Antibody Fv mutations against the DUF4258 domain-containing protein of Thiocapsa imhoffii

Target sequence: MRDCKIRPPFSLSCRRGADSLSRASEASGSGLAMDFILTDHANKRCLKRRIQVDWIRQALQHPARIESDAEDDSLVHVLYPVPERVFRILRVIYNETVDPVSIVTAYFDDEVTDL

Starting Fv, numbered sequentially along each chain: VH: QVQLQESGPGLVKPSQTLSLTCTVSGGSISSEDYDWSWIRQPPGKGLEWIGVILYLGNTKYSPSLKSRVSISWDTSKNQFSLKLSSVTPADTAVYYCARDNIEGEGVALDYWGQGTMVTVSS VL: QSALTQPPSVSGTPGQSVTISCAGANNDVGDLEYVSWYQQLPGTAPKLMIYKVSERPSGIPDRFSGSKSGNTASLTISGLQAEDEADYYCASLDDKDAVVFGTGTKLTVL

Every structure and every shift in binding described here comes from prediction, not measurement.

The first variant is VH N58M + VH I102N. VH N58 lies against target Y107, and VH I102, in CDR-H3, against the target's helical H41, K44, R45 and K48. When you put both into the binder, predicted affinity falls sharply. Methionine still meets Y107, while asparagine keeps R45 and hydrogen-bonds to K48 but leaves H41 and K44. Lost nonpolar packing may be responsible, though the mutations are not separated.

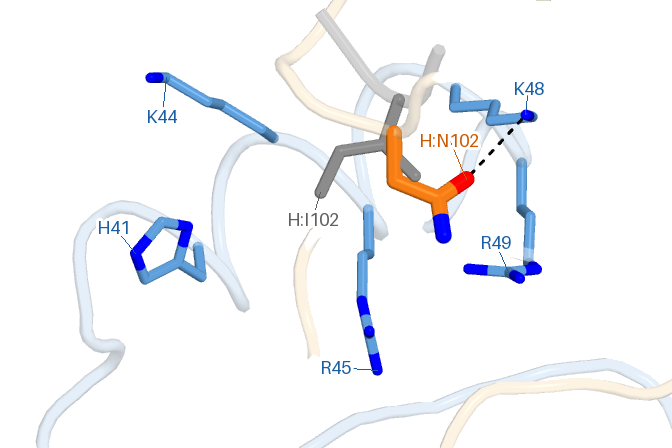
VH I102N beside target H41, K44, R45, K48 and R49, with the old side chain gray, the new one orange and target residues blue. In every panel, a dashed line is a polar contact in that particular model; the text goes by what most predictions agree on, which may be fewer bonds.

In VH Y55V + VL L93K, the original CDR-H2 tyrosine rests on target R45, and the CDR-L3 leucine grazes target K48, R49 and R50. With both mutations present, the binder's hold is expected to loosen greatly. No reliable pose emerges, so contacts cannot explain this. Losing a ring and adding positive charge near basic residues are both plausible costs.

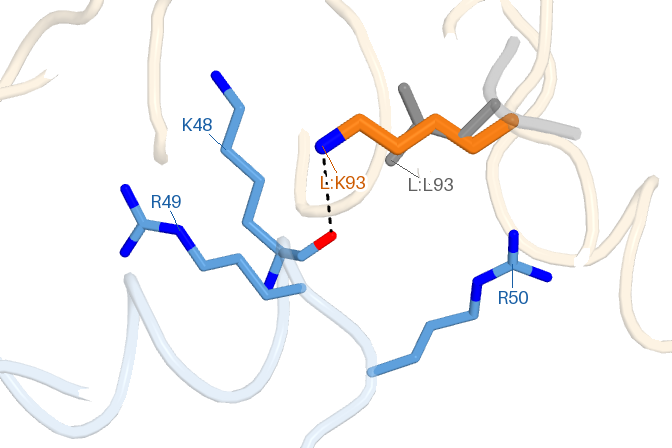
VL L93K with target K48, R49 and R50.

VL K96L replaces a CDR-L3 lysine that just reaches target R88 and D110. When it is introduced into the reference (the best design so far), predicted binding improves, and the mutation is kept. Leucine lies against R88 and its backbone hydrogen-bonds to it. Removing a positive charge beside arginine probably helps.

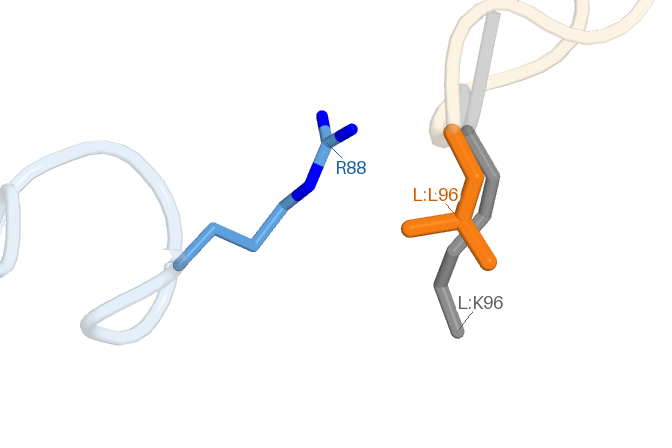
VL K96L with target R88.

VH L54E changes a CDR-H2 leucine in marginal contact with target R45 and R49. This variant's modelled grip is tighter than before, and it becomes the reference. Glutamate forms salt bridges with both arginines, which likely outweighs the contacts that VH E32 and VH Y55 lose with R45.

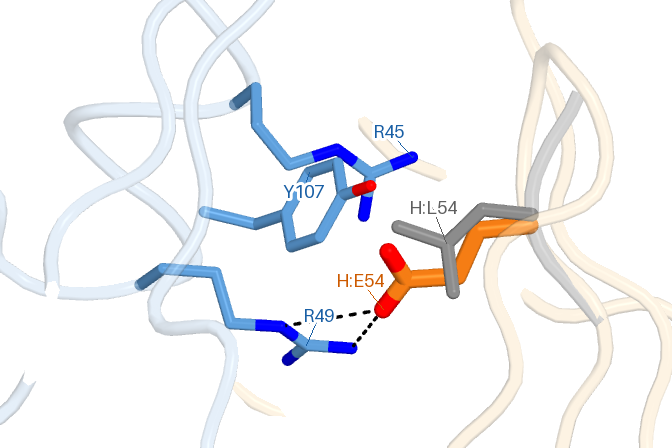
VH L54E with target R45, R49 and Y107.

In VH D33W + VH V107L, the CDR-H1 aspartate only brushes target K44, and the CDR-H3 valine target K48. When you put the pair into the binder, predicted affinity rises, and both are carried forward. Tryptophan covers target D40 and H41, plausibly burying more surface, while leucine stays peripheral. VH E54 loses its bridge to target R45, but VH E32 and VH Y55 regain their contacts there.

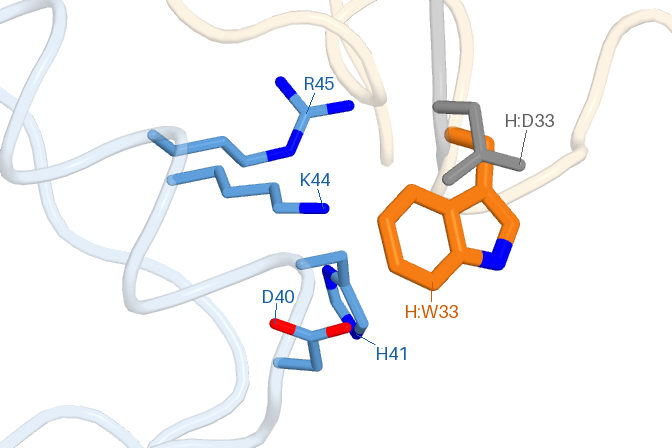
VH D33W with target D40, H41, K44 and R45.

VH W33D removes that ring from target D40 and H41, leaving VH L107 in place. With the aspartate back, the binder's hold is expected to loosen, so the reference stands. A hydrogen bond to H41 replaces the packing. This reversal isolates the tryptophan as a contributor to the preceding gain.

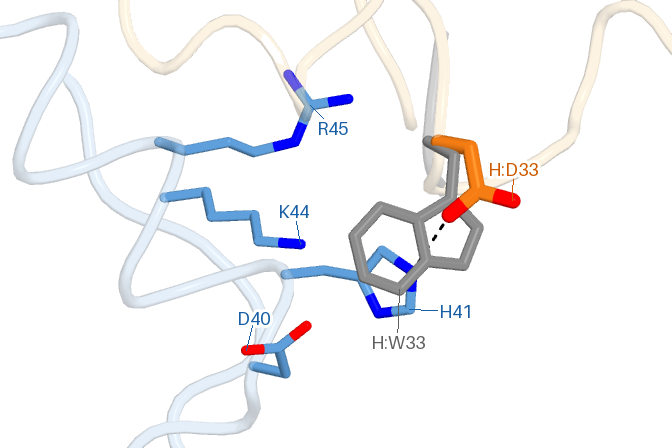
VH W33D with target D40, H41, K44 and R45.

VH G106P alters a CDR-H3 glycine that skims target K48. When it is introduced into the reference, computed binding is greatly weakened, and it is dropped. Proline presses against K48, but VH E105 leaves target K44 and VH Y55 leaves target R45. The loop may need glycine's small size or backbone freedom.

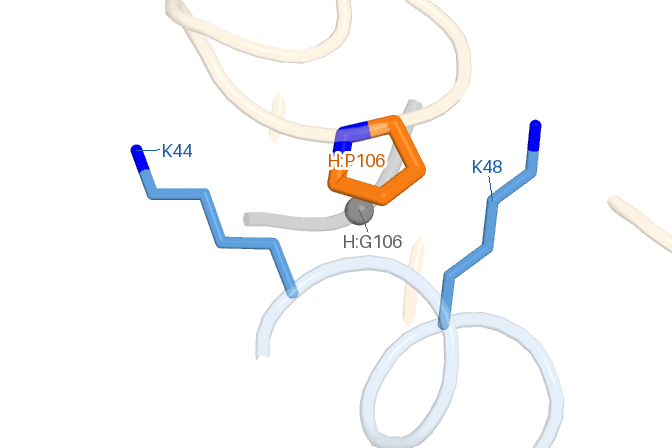
VH G106P with target K44 and K48.

VL L96H exchanges the leucine resting on target R88. The variant's predicted grip is about as tight as before, and leucine stays. Histidine also lies against R88, suggesting that either largely uncharged side chain serves. VH K60 loses both a salt bridge to target D110 and an unfavorable approach to R88, changes that may offset each other.

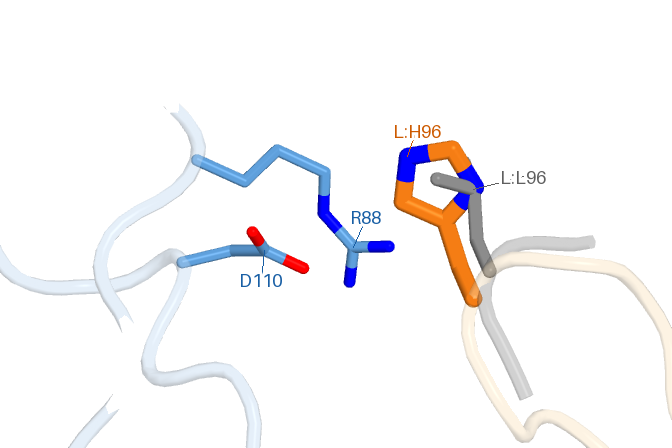
VL L96H with target R88 and D110.

VH I102W enlarges the isoleucine seated on target H41 and R45. When you put it into the binder, predicted affinity falls steeply, and isoleucine is retained. Tryptophan contacts target R45 and K48 but not H41, and the salt bridge from VH D100 to K48 disappears. The ring probably fits this site poorly.

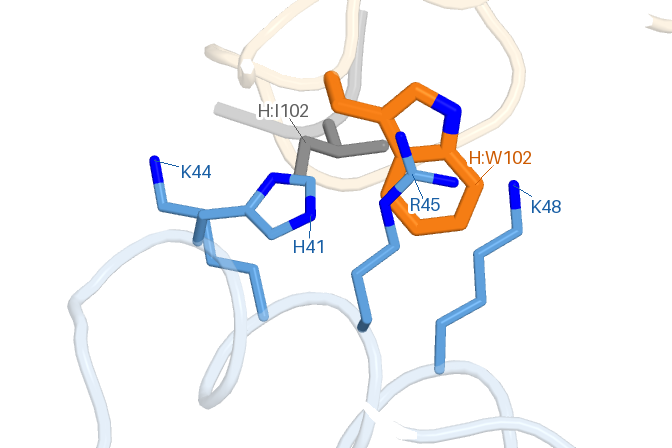
VH I102W with target H41, K44, R45 and K48.

VH D35P + VH I102M changes the same isoleucine and a CDR-H1 aspartate that pairs with target R45. Provided both are present, the modelled hold loosens greatly, and neither is kept. Proline cannot form the salt bridge, methionine lies on target K44, R45 and K48 without H41, and VH W33 leaves target D40. Either mutation could be at fault.

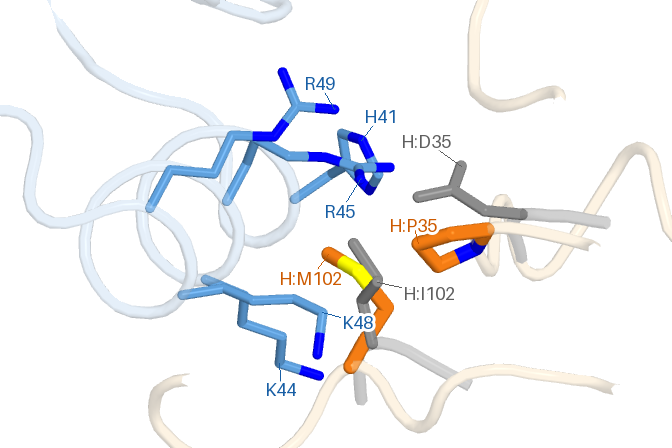
VH D35P + VH I102M with target H41, K44, R45, K48 and R49.

VH E105Y + VH G106Y replaces a CDR-H3 glutamate lying on target K44 and the glycine near target K48. When the pair enters the reference, predicted binding is much weakened, so it is discarded. The tyrosines reach only those same residues, while VH Y55 leaves target R45 and VL Y34 loses its packing on target L47. Added bulk may distort the loop, although neither tyrosine is tested alone.

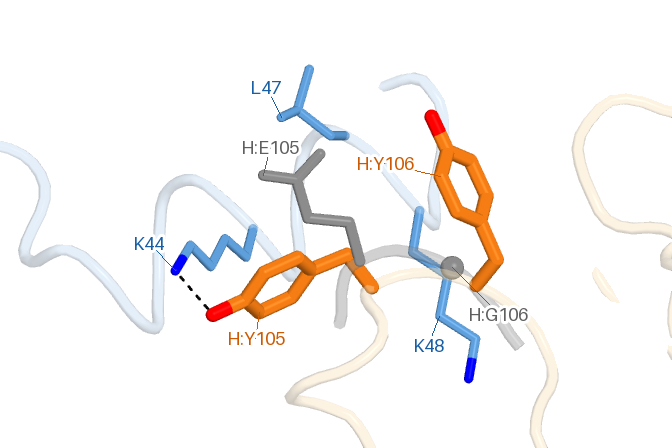
VH E105Y + VH G106Y with target K44, L47 and K48.

VH W33S + VH Y55F changes the tryptophan on target D40 and H41 and the tyrosine on target H41 and R45. This variant's computed grip is looser than before, and the reference remains. Serine hydrogen-bonds to H41, and phenylalanine meets target R45, V104 and T105. The echo of VH W33D suggests lost tryptophan packing, but VH Y55F may contribute.

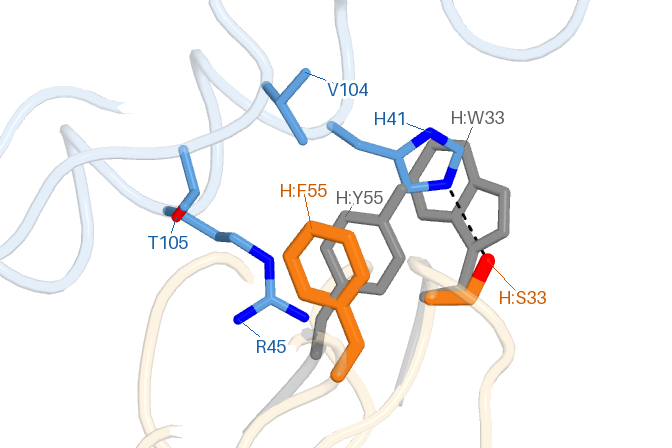
VH W33S + VH Y55F with target H41, R45, V104 and T105, the old binder laid onto the new pose.

VH N58D puts a charge on the CDR-H2 residue beside target Y107. When you put it into the binder, predicted affinity drops sharply, and asparagine stays. Aspartate still touches Y107, and VH Y55 shifts from target R45 to V104. These contacts hardly explain so large a loss, though burying a charge without a partner could.

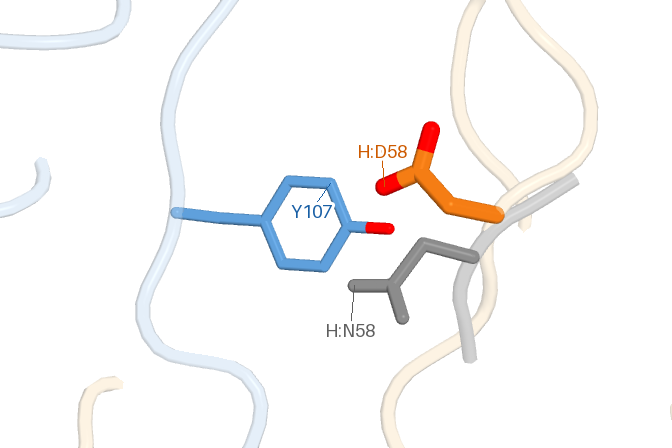
VH N58D with target Y107.

VL L93D replaces a leucine that now rests on target K48. With it present, the binder's hold is expected to stay about the same, and the reference is unchanged. Aspartate forms salt bridges with target K48 and R49, while VL Y34 loses packing on target L47 and K48. The gains and losses may cancel.

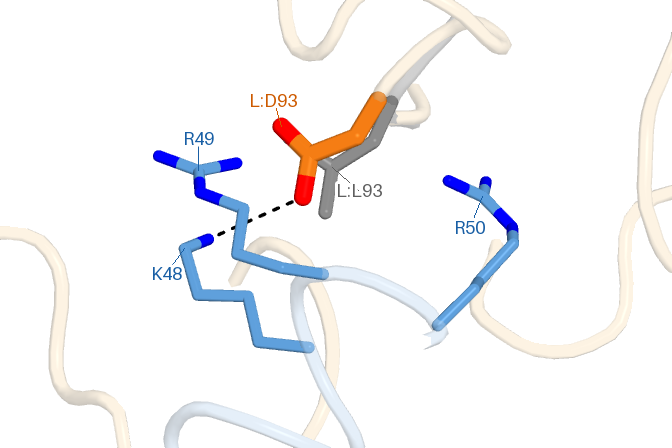
VL L93D with target K48, R49 and R50.

VH G106E + VL L93D makes both the glycine and the leucine near target K48 acidic. When they are introduced into the reference, modelled binding is greatly weakened, and neither is adopted. The glutamate's backbone hydrogen-bonds to K48 and the aspartate pairs with it, but VH D100 loses its bridge there. Since VL L93D alone is neutral, replacing glycine is the likely cause.

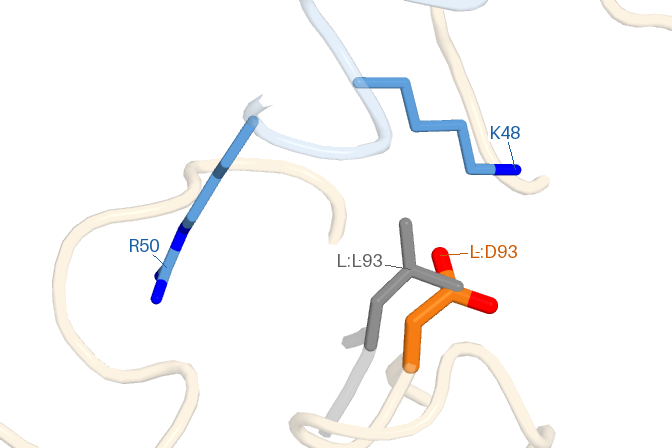
VL L93D with target K48 and R50.

In VH L107E + VL D31Q, the leucine scarcely reaches target K48, and the CDR-L1 aspartate forms a salt bridge with target R50. The variant's predicted grip is essentially no tighter or looser than before, so the reference stays. Glutamate remains peripheral and glutamine has no steady contact. A new bridge from VH E105 to target K44 may compensate.

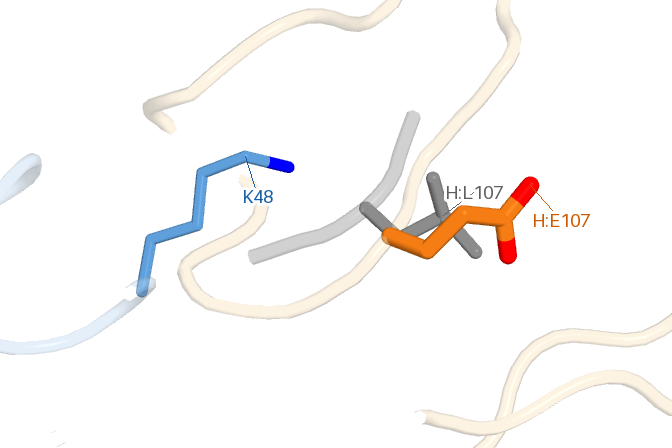
VH L107E with target K48.

The best design carries VH D33W + VH L54E + VH V107L + VL K96L. It has a confidently modelled interface and is predicted to bind far better than the starting Fv.

Final sequence: VH: QVQLQESGPGLVKPSQTLSLTCTVSGGSISSEWYDWSWIRQPPGKGLEWIGVIEYLGNTKYSPSLKSRVSISWDTSKNQFSLKLSSVTPADTAVYYCARDNIEGEGLALDYWGQGTMVTVSS VL: QSALTQPPSVSGTPGQSVTISCAGANNDVGDLEYVSWYQQLPGTAPKLMIYKVSERPSGIPDRFSGSKSGNTASLTISGLQAEDEADYYCASLDDLDAVVFGTGTKLTVL

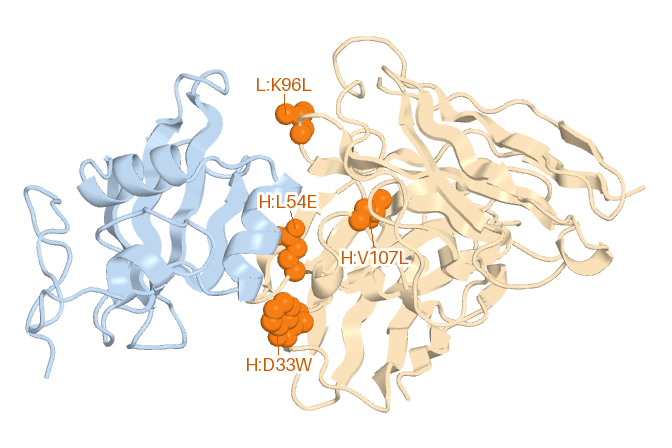
The whole final complex, with the target pale blue, the binder pale orange and side chains that differ from the start as orange spheres.

The predictions favor a binder that meets the target's basic helix with well-placed acids: VH D35 at R45, VH E54 at R49 and VH D100 at K48. They also favor close packing, with tryptophan at VH 33 over target D40 and H41, and VH Y55 and VH I102 over H41 and R45. Every replacement of that isoleucine loses the H41 contact. Beyond the helix, they prefer neutral asparagine at VH 58 against target Y107, and leucine or histidine over lysine at VL 96 against target R88.

The predictions disfavor replacing VH G106, reshaping VH I102 or making VH 58 acidic. VL 93 tolerates aspartate, and VH 107 appears permissive, with no separate benefit shown for its leucine. Extra acids do not automatically improve predicted binding to this basic surface, since a new salt bridge can come at the cost of existing contacts.